# A minibinder against Capsulimonas 8-oxo-dGTP diphosphatase

The target was 8-oxo-dGTP diphosphatase from Capsulimonas.

Target sequence: MNIAIAIIKHPKDDRILIAQRKADVHLANFWEFPGGKCHPGETLRQAVRRETREEVGLEIDILEEWNSITHDYPGRTVTLFPFLCRALSDDARPLGNGKVAWVTVAELPNYEFPEANAPLIRRLLRSTVLTAAAV

Starting binder: SDEEDSRELRGYARRLEALVDRGASEDDFIALFAEFGRYVLRQGRKVREEPTPERVERFEKAKVALKLVYFFILLGFPPELVERVKRVYREIV

In silico complex, binder last:
Amino acid sequence: MNIAIAIIKHPKDDRILIAQRKADVHLANFWEFPGGKCHPGETLRQAVRRETREEVGLEIDILEEWNSITHDYPGRTVTLFPFLCRALSDDARPLGNGKVAWVTVAELPNYEFPEANAPLIRRLLRSTVLTAAAV
Amino acid sequence: SDEEDSRELRGYARRLEALVDRGASEDDFIALFAEFGRYVLRQGRKVREEPTPERVERFEKAKVALKLVYFFILLGFPPELVERVKRVYREIV
Repeated sequence: MNIAIAIIKHPKDDRILIAQRKADVHLANFWEFPGGKCHPGETLRQAVRRETREEVGLEIDILEEWNSITHDYPGRTVTLFPFLCRALSDDARPLGNGKVAWVTVAELPNYEFPEANAPLIRRLLRSTVLTAAAV
Repeated sequence: SDEEDSRELRGYARRLEALVDRGASEDDFIALFAEFGRYVLRQGRKVREEPTPERVERFEKAKVALKLVYFFILLGFPPELVERVKRVYREIV
């Protein structure tokens, strides 16, 4: 199962967009990045743009594609395809979720994410750790 | 001195980068984390003794960096090693 994920930077700074799941008993209050499966005939880049519009109401420029992340669940394998993006505006709306937030990477430890996102969170933290200490 | 303390902080950044680049052992990361934690405690004591703008800024930067390293380790290490890191962090925070 292939999932396109949008890592969306704010149009004017380095904050990134996260969205909180609606009240779902299994993952209630967990945060995530916009994304989803491709429709038939859809590329991953098309899917990430469509999911972003549907979930948070933003248009994006795709800046780069990051290495995929594979996570094994009982009975299935999920592969995340992260795309680094920049939003064209900052008026994100919670269209398919409970809340949205623009956060700095330094703030990410204050939020809970599903286990499958750990490698992605770790990658985001690595960049900022090196920058924060370099000053 | 403030200059020496600032140089030491930059040194931790370079040492962390080196460990990440070469794929160093978990024990190396935990040792560096503990050493950096003691540095952060020293900076906190300096702020309590005399809270100059330079000391406050350096202390705040060091705390943010330590927290980020902590979470970087938590997300990447086996559970048994994570408990060692949590114990060290609680002693600092």

All structures and binding effects described here were computed rather than measured.

Round 1. The mutation F to N at position 72 gave a loss in predicted binding. From the binder's third helix, F72 had lain against target R122 and R126 and made a backbone hydrogen bond to R122. The variant could not be placed reliably, suggesting that a small polar amide was a poor substitute for a ring against the long arginine stems.

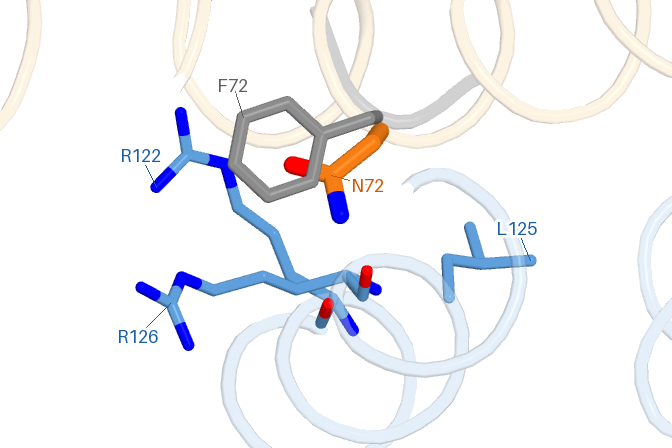
F to N at 72, overlaid on the earlier pose near target R122, L125 and R126, with the old side chain gray, the new orange and the target blue. Only one of the repeated predictions is pictured each time, with dashes for its possible hydrogen bonds; the text goes by what most predictions agree on, which may be fewer bonds.

Round 2. With R to E at position 10, the binder's predicted hold was essentially unchanged. Both side chains, on the first helix, only grazed target A133 and A134, which probably explained why reversing the charge mattered so little. Binder A65 picked up a contact with A133, but R10 was retained.

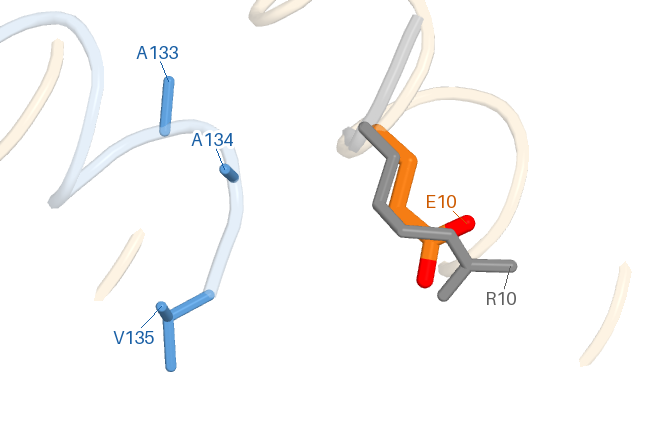
R to E at 10, near target A133, A134 and V135.

Round 3. Predicted affinity for L to F at position 68 declined from the running best. L68, on the third helix, had nestled among target A106, T128 and V129. Phenylalanine left the binding mode uncertain, perhaps because a rigid, flat ring fitted that space less well than a branched chain.

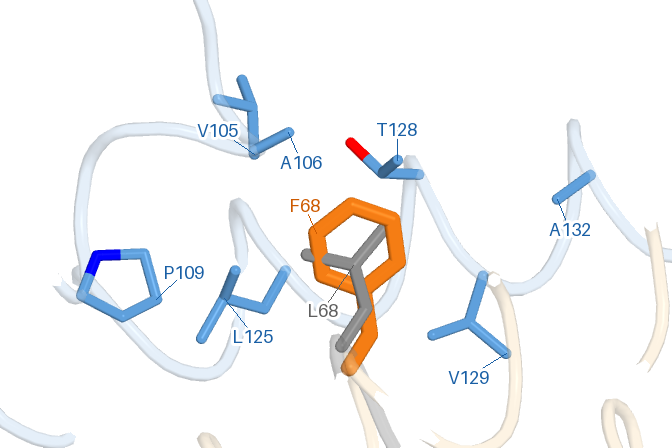
L to F at 68, among target V105, A106, P109, L125, T128, V129 and A132.

Round 4. Modelling placed L to R at position 75 below the running best. L75, further along the third helix, had rested on target I121 and R122, whereas the variant had no dependable placement. A close nonpolar fit was probably lost, and a positive charge beside R122 may have added to the cost.

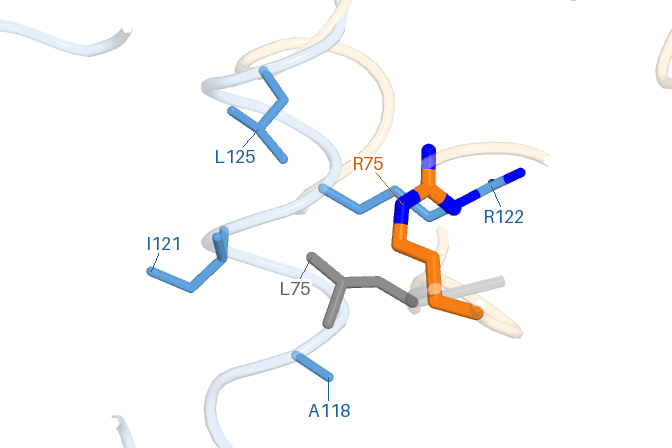
L to R at 75, overlaid on the earlier pose near target A118, I121, R122 and L125.

Round 5. As a result of F to W at position 72, much predicted affinity was gained. Tryptophan kept the backbone hydrogen bond and the packing on target R122 and R126, and also reached L125. Binder L68 added target V105, while binder A13 traded A133 for L130. The broader indole presumably covered more nonpolar surface, consistent with the loss seen for asparagine. This design became the running best.

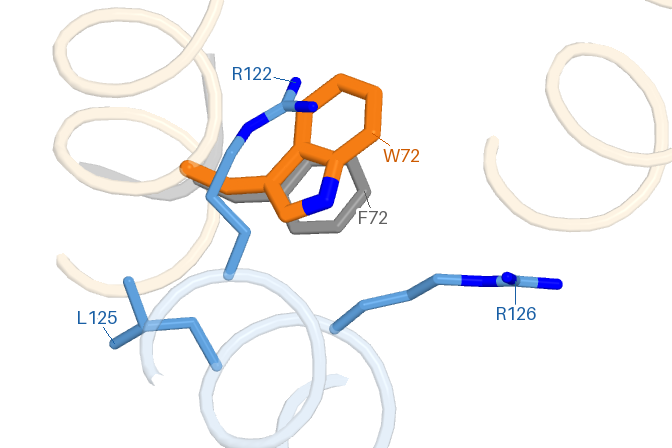
F to W at 72, beside target R122, L125 and R126.

Round 6. The verdict on L to M at position 75 was a large predicted loss. Leucine's contacts with target I121 and R122 gave way to an uncertain pose. Since methionine is also nonpolar and of similar size, the site appeared to depend on leucine's branched shape.

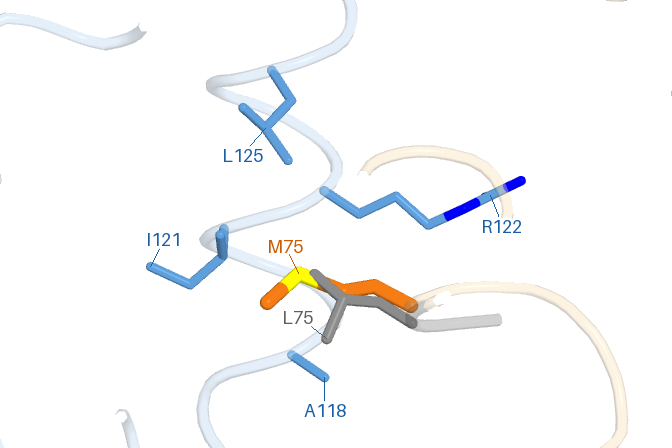
L to M at 75, near target A118, I121, R122 and L125.

Round 7. With E to V at position 17, the modelled hold loosened sharply. Valine kept this first-helix position's contact with target L130 and added R126, but binder A13, L16 and V20 lost their contacts with L130, V129 and R126, respectively. Valine's weak helix preference, or the removal of an acid near R126, may have unsettled this face.

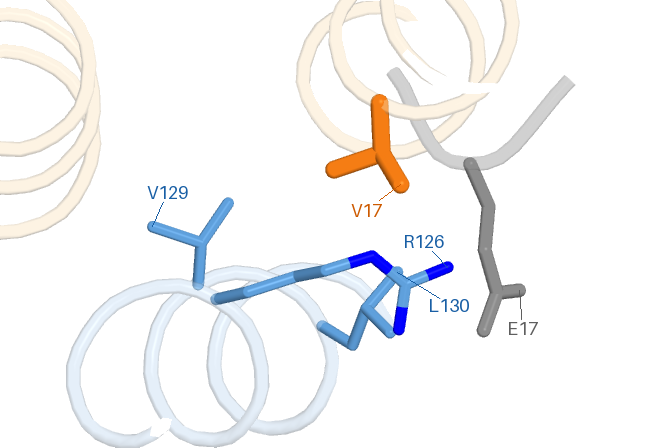
E to V at 17, near target R126, V129 and L130.

Round 8. Predicted affinity for R to W at position 15 fell far below the running best. Neither side chain, on the first helix, touched the target consistently. Elsewhere, binder L68, F71 and L75 gained target P109, L125 and A118, respectively, while A13 lost L130, L68 lost V105 and V69 lost V129. The effect seemed indirect, and the contacts did not reveal its cause.

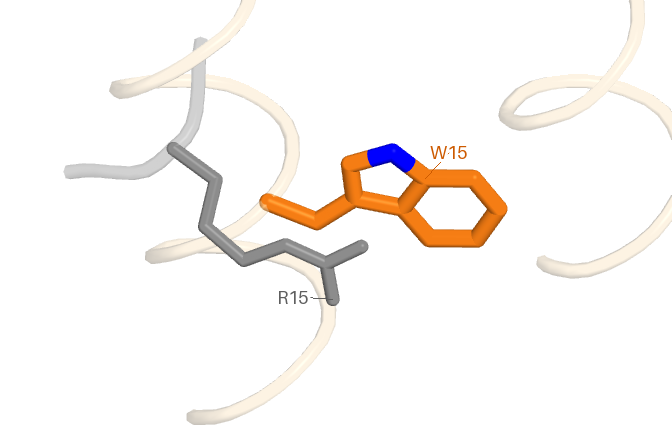
R to W at 15, with no target residue close enough to draw.

Round 9. Modelling put A to L at position 13 well below the running best. Alanine, on the first helix, had touched target L130, whereas leucine met A133. Binder L9 lost A133 and L68 lost V105 and T128, although K67 gained P109 and a hydrogen bond to N110, and F71 gained L108. In this background, the added bulk apparently shifted both helices on the target.

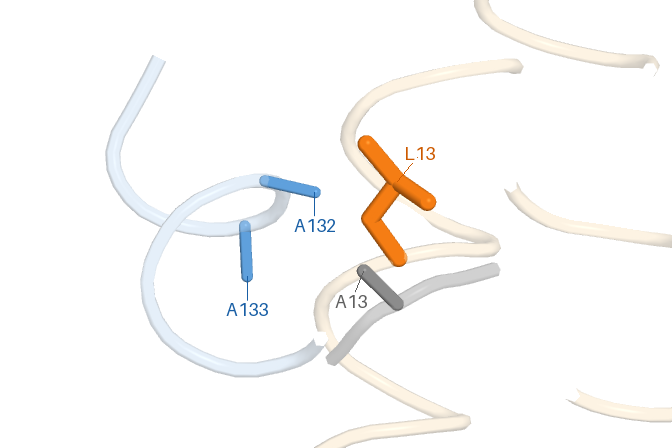
A to L at 13, near target A132 and A133, with the old binder overlaid on the new pose.

Round 10. As a result of F to Q at position 77, much predicted affinity was lost. F77, in a binder loop, had only brushed target R122, yet the variant had no reliable pose. So light a contact did not explain the loss; the ring may have supported the binder's own fold.

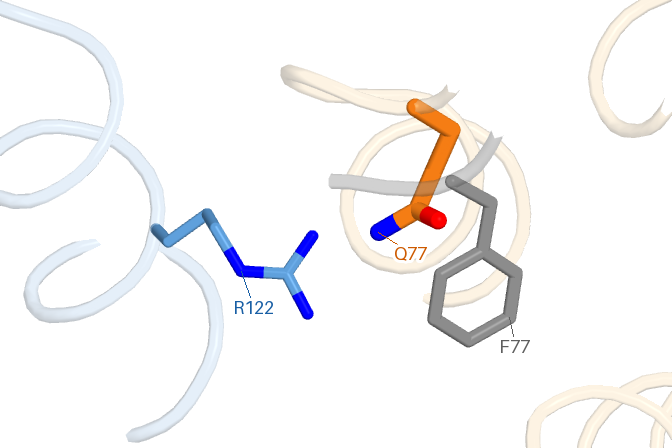
F to Q at 77, near target R122.

Round 11. The mutation L to F at position 75 brought a large predicted loss. No trustworthy arrangement replaced leucine's packing on target I121 and R122. Extra nonpolar area, which had accompanied the gain at position 72, did not help here, again pointing to a requirement for shape.

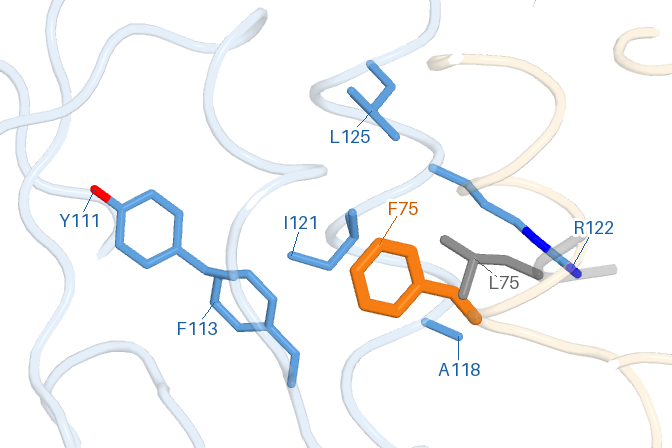
L to F at 75, near target Y111, F113, A118, I121, R122 and L125.

Round 12. With L to E at position 75, the predicted hold loosened greatly. An acid might in principle have paired with target R122, but the complex could not be modelled with confidence. As with the other replacements, losing leucine's fit against I121 and R122 was the likeliest explanation.

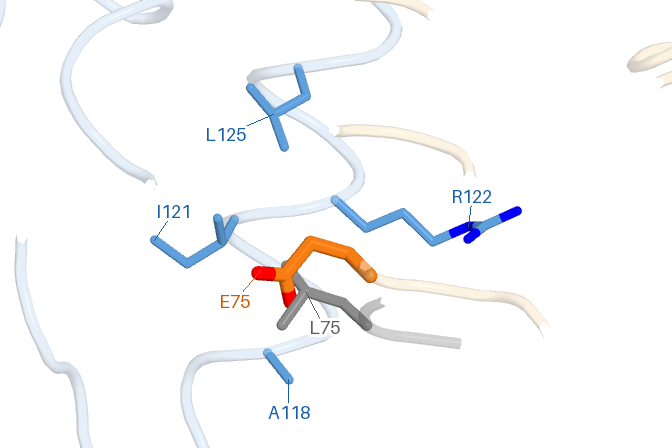
L to E at 75, near target A118, I121, R122 and L125.

Round 13. Predicted affinity for L to F at position 16 improved on the running best. Leucine, on the first helix, had touched target V129; phenylalanine kept that contact and extended to R126. The ring plausibly bridged the valine and the arginine side chain, which binder W72 also touched. F16 was carried forward with W72.

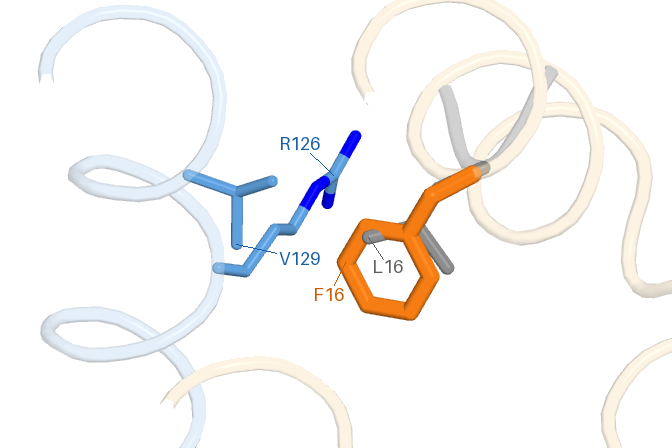
L to F at 16, beside target R126 and V129.

Round 14. Modelling placed K to I at position 67 about level with the running best. Lysine, on the third helix, had hydrogen-bonded to the backbone of target A106, which isoleucine merely skimmed. Binder L68 gained target L125. Either the bond was worth little or the new packing offset it, and K67 stayed.

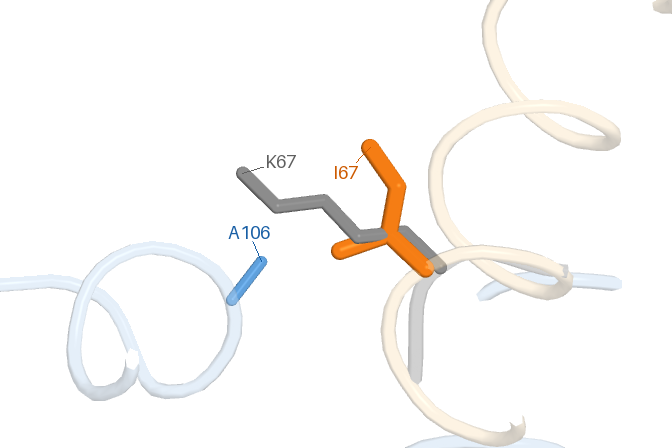
K to I at 67, near target A106.

Round 15. As a result of G to N at position 76, predicted affinity dropped steeply. Both residues, at the end of the third helix, made only slight contact with target R122, but binder W72 lost its backbone hydrogen bond to that arginine. Glycine may have allowed the room or backbone geometry that the bond required.

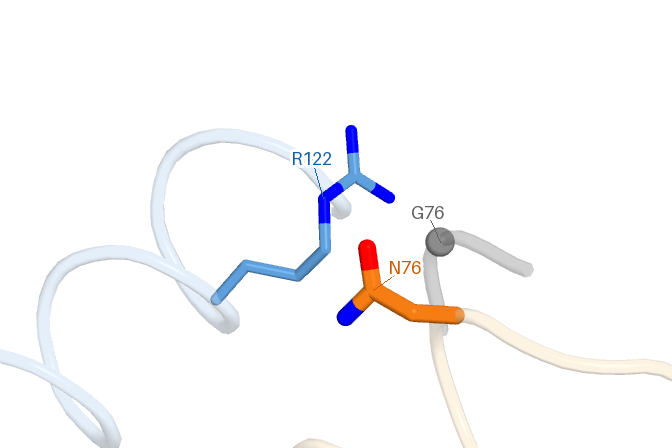
G to N at 76, near target R122.

Round 16. The verdict on A to F at position 13 was a large predicted loss. Alanine now lay against target V129 and L130; phenylalanine kept V129 but exchanged L130 for A132 and A133. Binder E17 gained L130, while L9 lost A133, F16 lost R126 and K61 lost its hydrogen bond to the backbone of A134. The ring seemed to displace its neighbours.

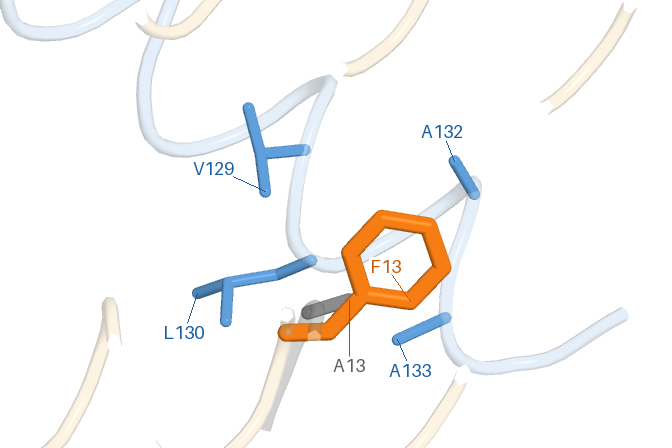
A to F at 13, near target V129, L130, A132 and A133.

Round 17. With A to Y at position 13, the predicted hold loosened, though less severely. Tyrosine left target V129 and L130 for A132 and A133. Binder E17 again gained L130, but L9 lost A133, and K61 lost both its bond to A134 and its contact with V135. An aromatic ring again appeared awkward here.

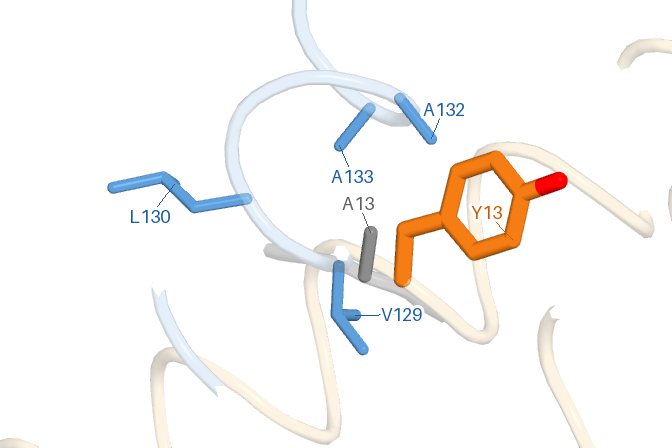
A to Y at 13, near target V129, L130, A132 and A133.

Round 18. Predicted affinity for L to M at position 9 showed no real departure from the running best. Both side chains, on the first helix, rested on target A133, suggesting that this contact was undemanding about shape. L9 was kept.

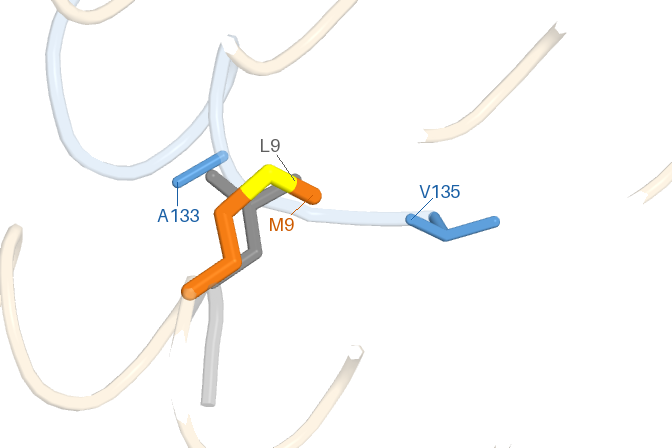
L to M at 9, near target A133 and V135.

Round 19. Modelling placed A to L at position 13, now in the F16 background, about level with the running best. Leucine touched target V129, A132 and A133 but not L130, and the neighbouring contacts changed just as in round 16. Contacts alone therefore did not explain the milder result. The contrast with round 9 suggested that tolerance of leucine depended on position 16. A13 was retained.

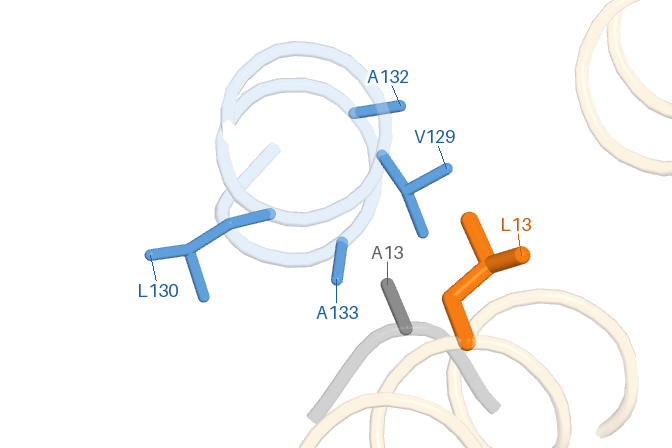
A to L at 13, near target V129, L130, A132 and A133.

The best design overall came from round 13. It carried W72 and F16, had a confidently modelled interface and was predicted to bind far better than the starting binder.

Final binder: SDEEDSRELRGYARRFEALVDRGASEDDFIALFAEFGRYVLRQGRKVREEPTPERVERFEKAKVALKLVYFWILLGFPPELVERVKRVYREIV

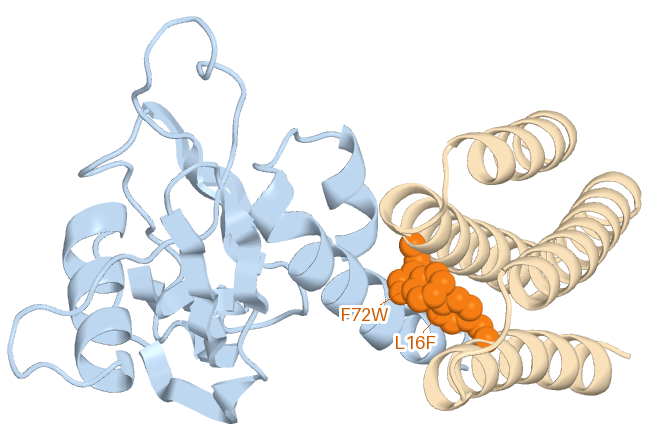
The final complex, with the target pale blue, the binder pale orange and the changed side chains as orange spheres.

For this target, the predictions favored two binder helices covering the stretch from I121 to V135 and the adjacent V105, A106 and P109. Large aromatics suited two binder positions: tryptophan at 72, across target R122, L125 and R126, and phenylalanine at 16, across R126 and V129. Leucine was preferred at 68, among V105, A106, T128 and V129, and especially at 75, against I121 and R122. Binder V20, V69 and F71 supplied further nonpolar packing, while E17 and D21 formed salt bridges with target R126; of these, only E17 was tested.

The predictions also favored keeping binder A13 and G76 small, and retaining R15 and F77 despite their scant contact with the target. Positions 9, 10 and 67 each tolerated the one change tried. They argued against asparagine at 72, aromatics at 13 or 68, valine at 17, and charged, unbranched or aromatic replacements at 75.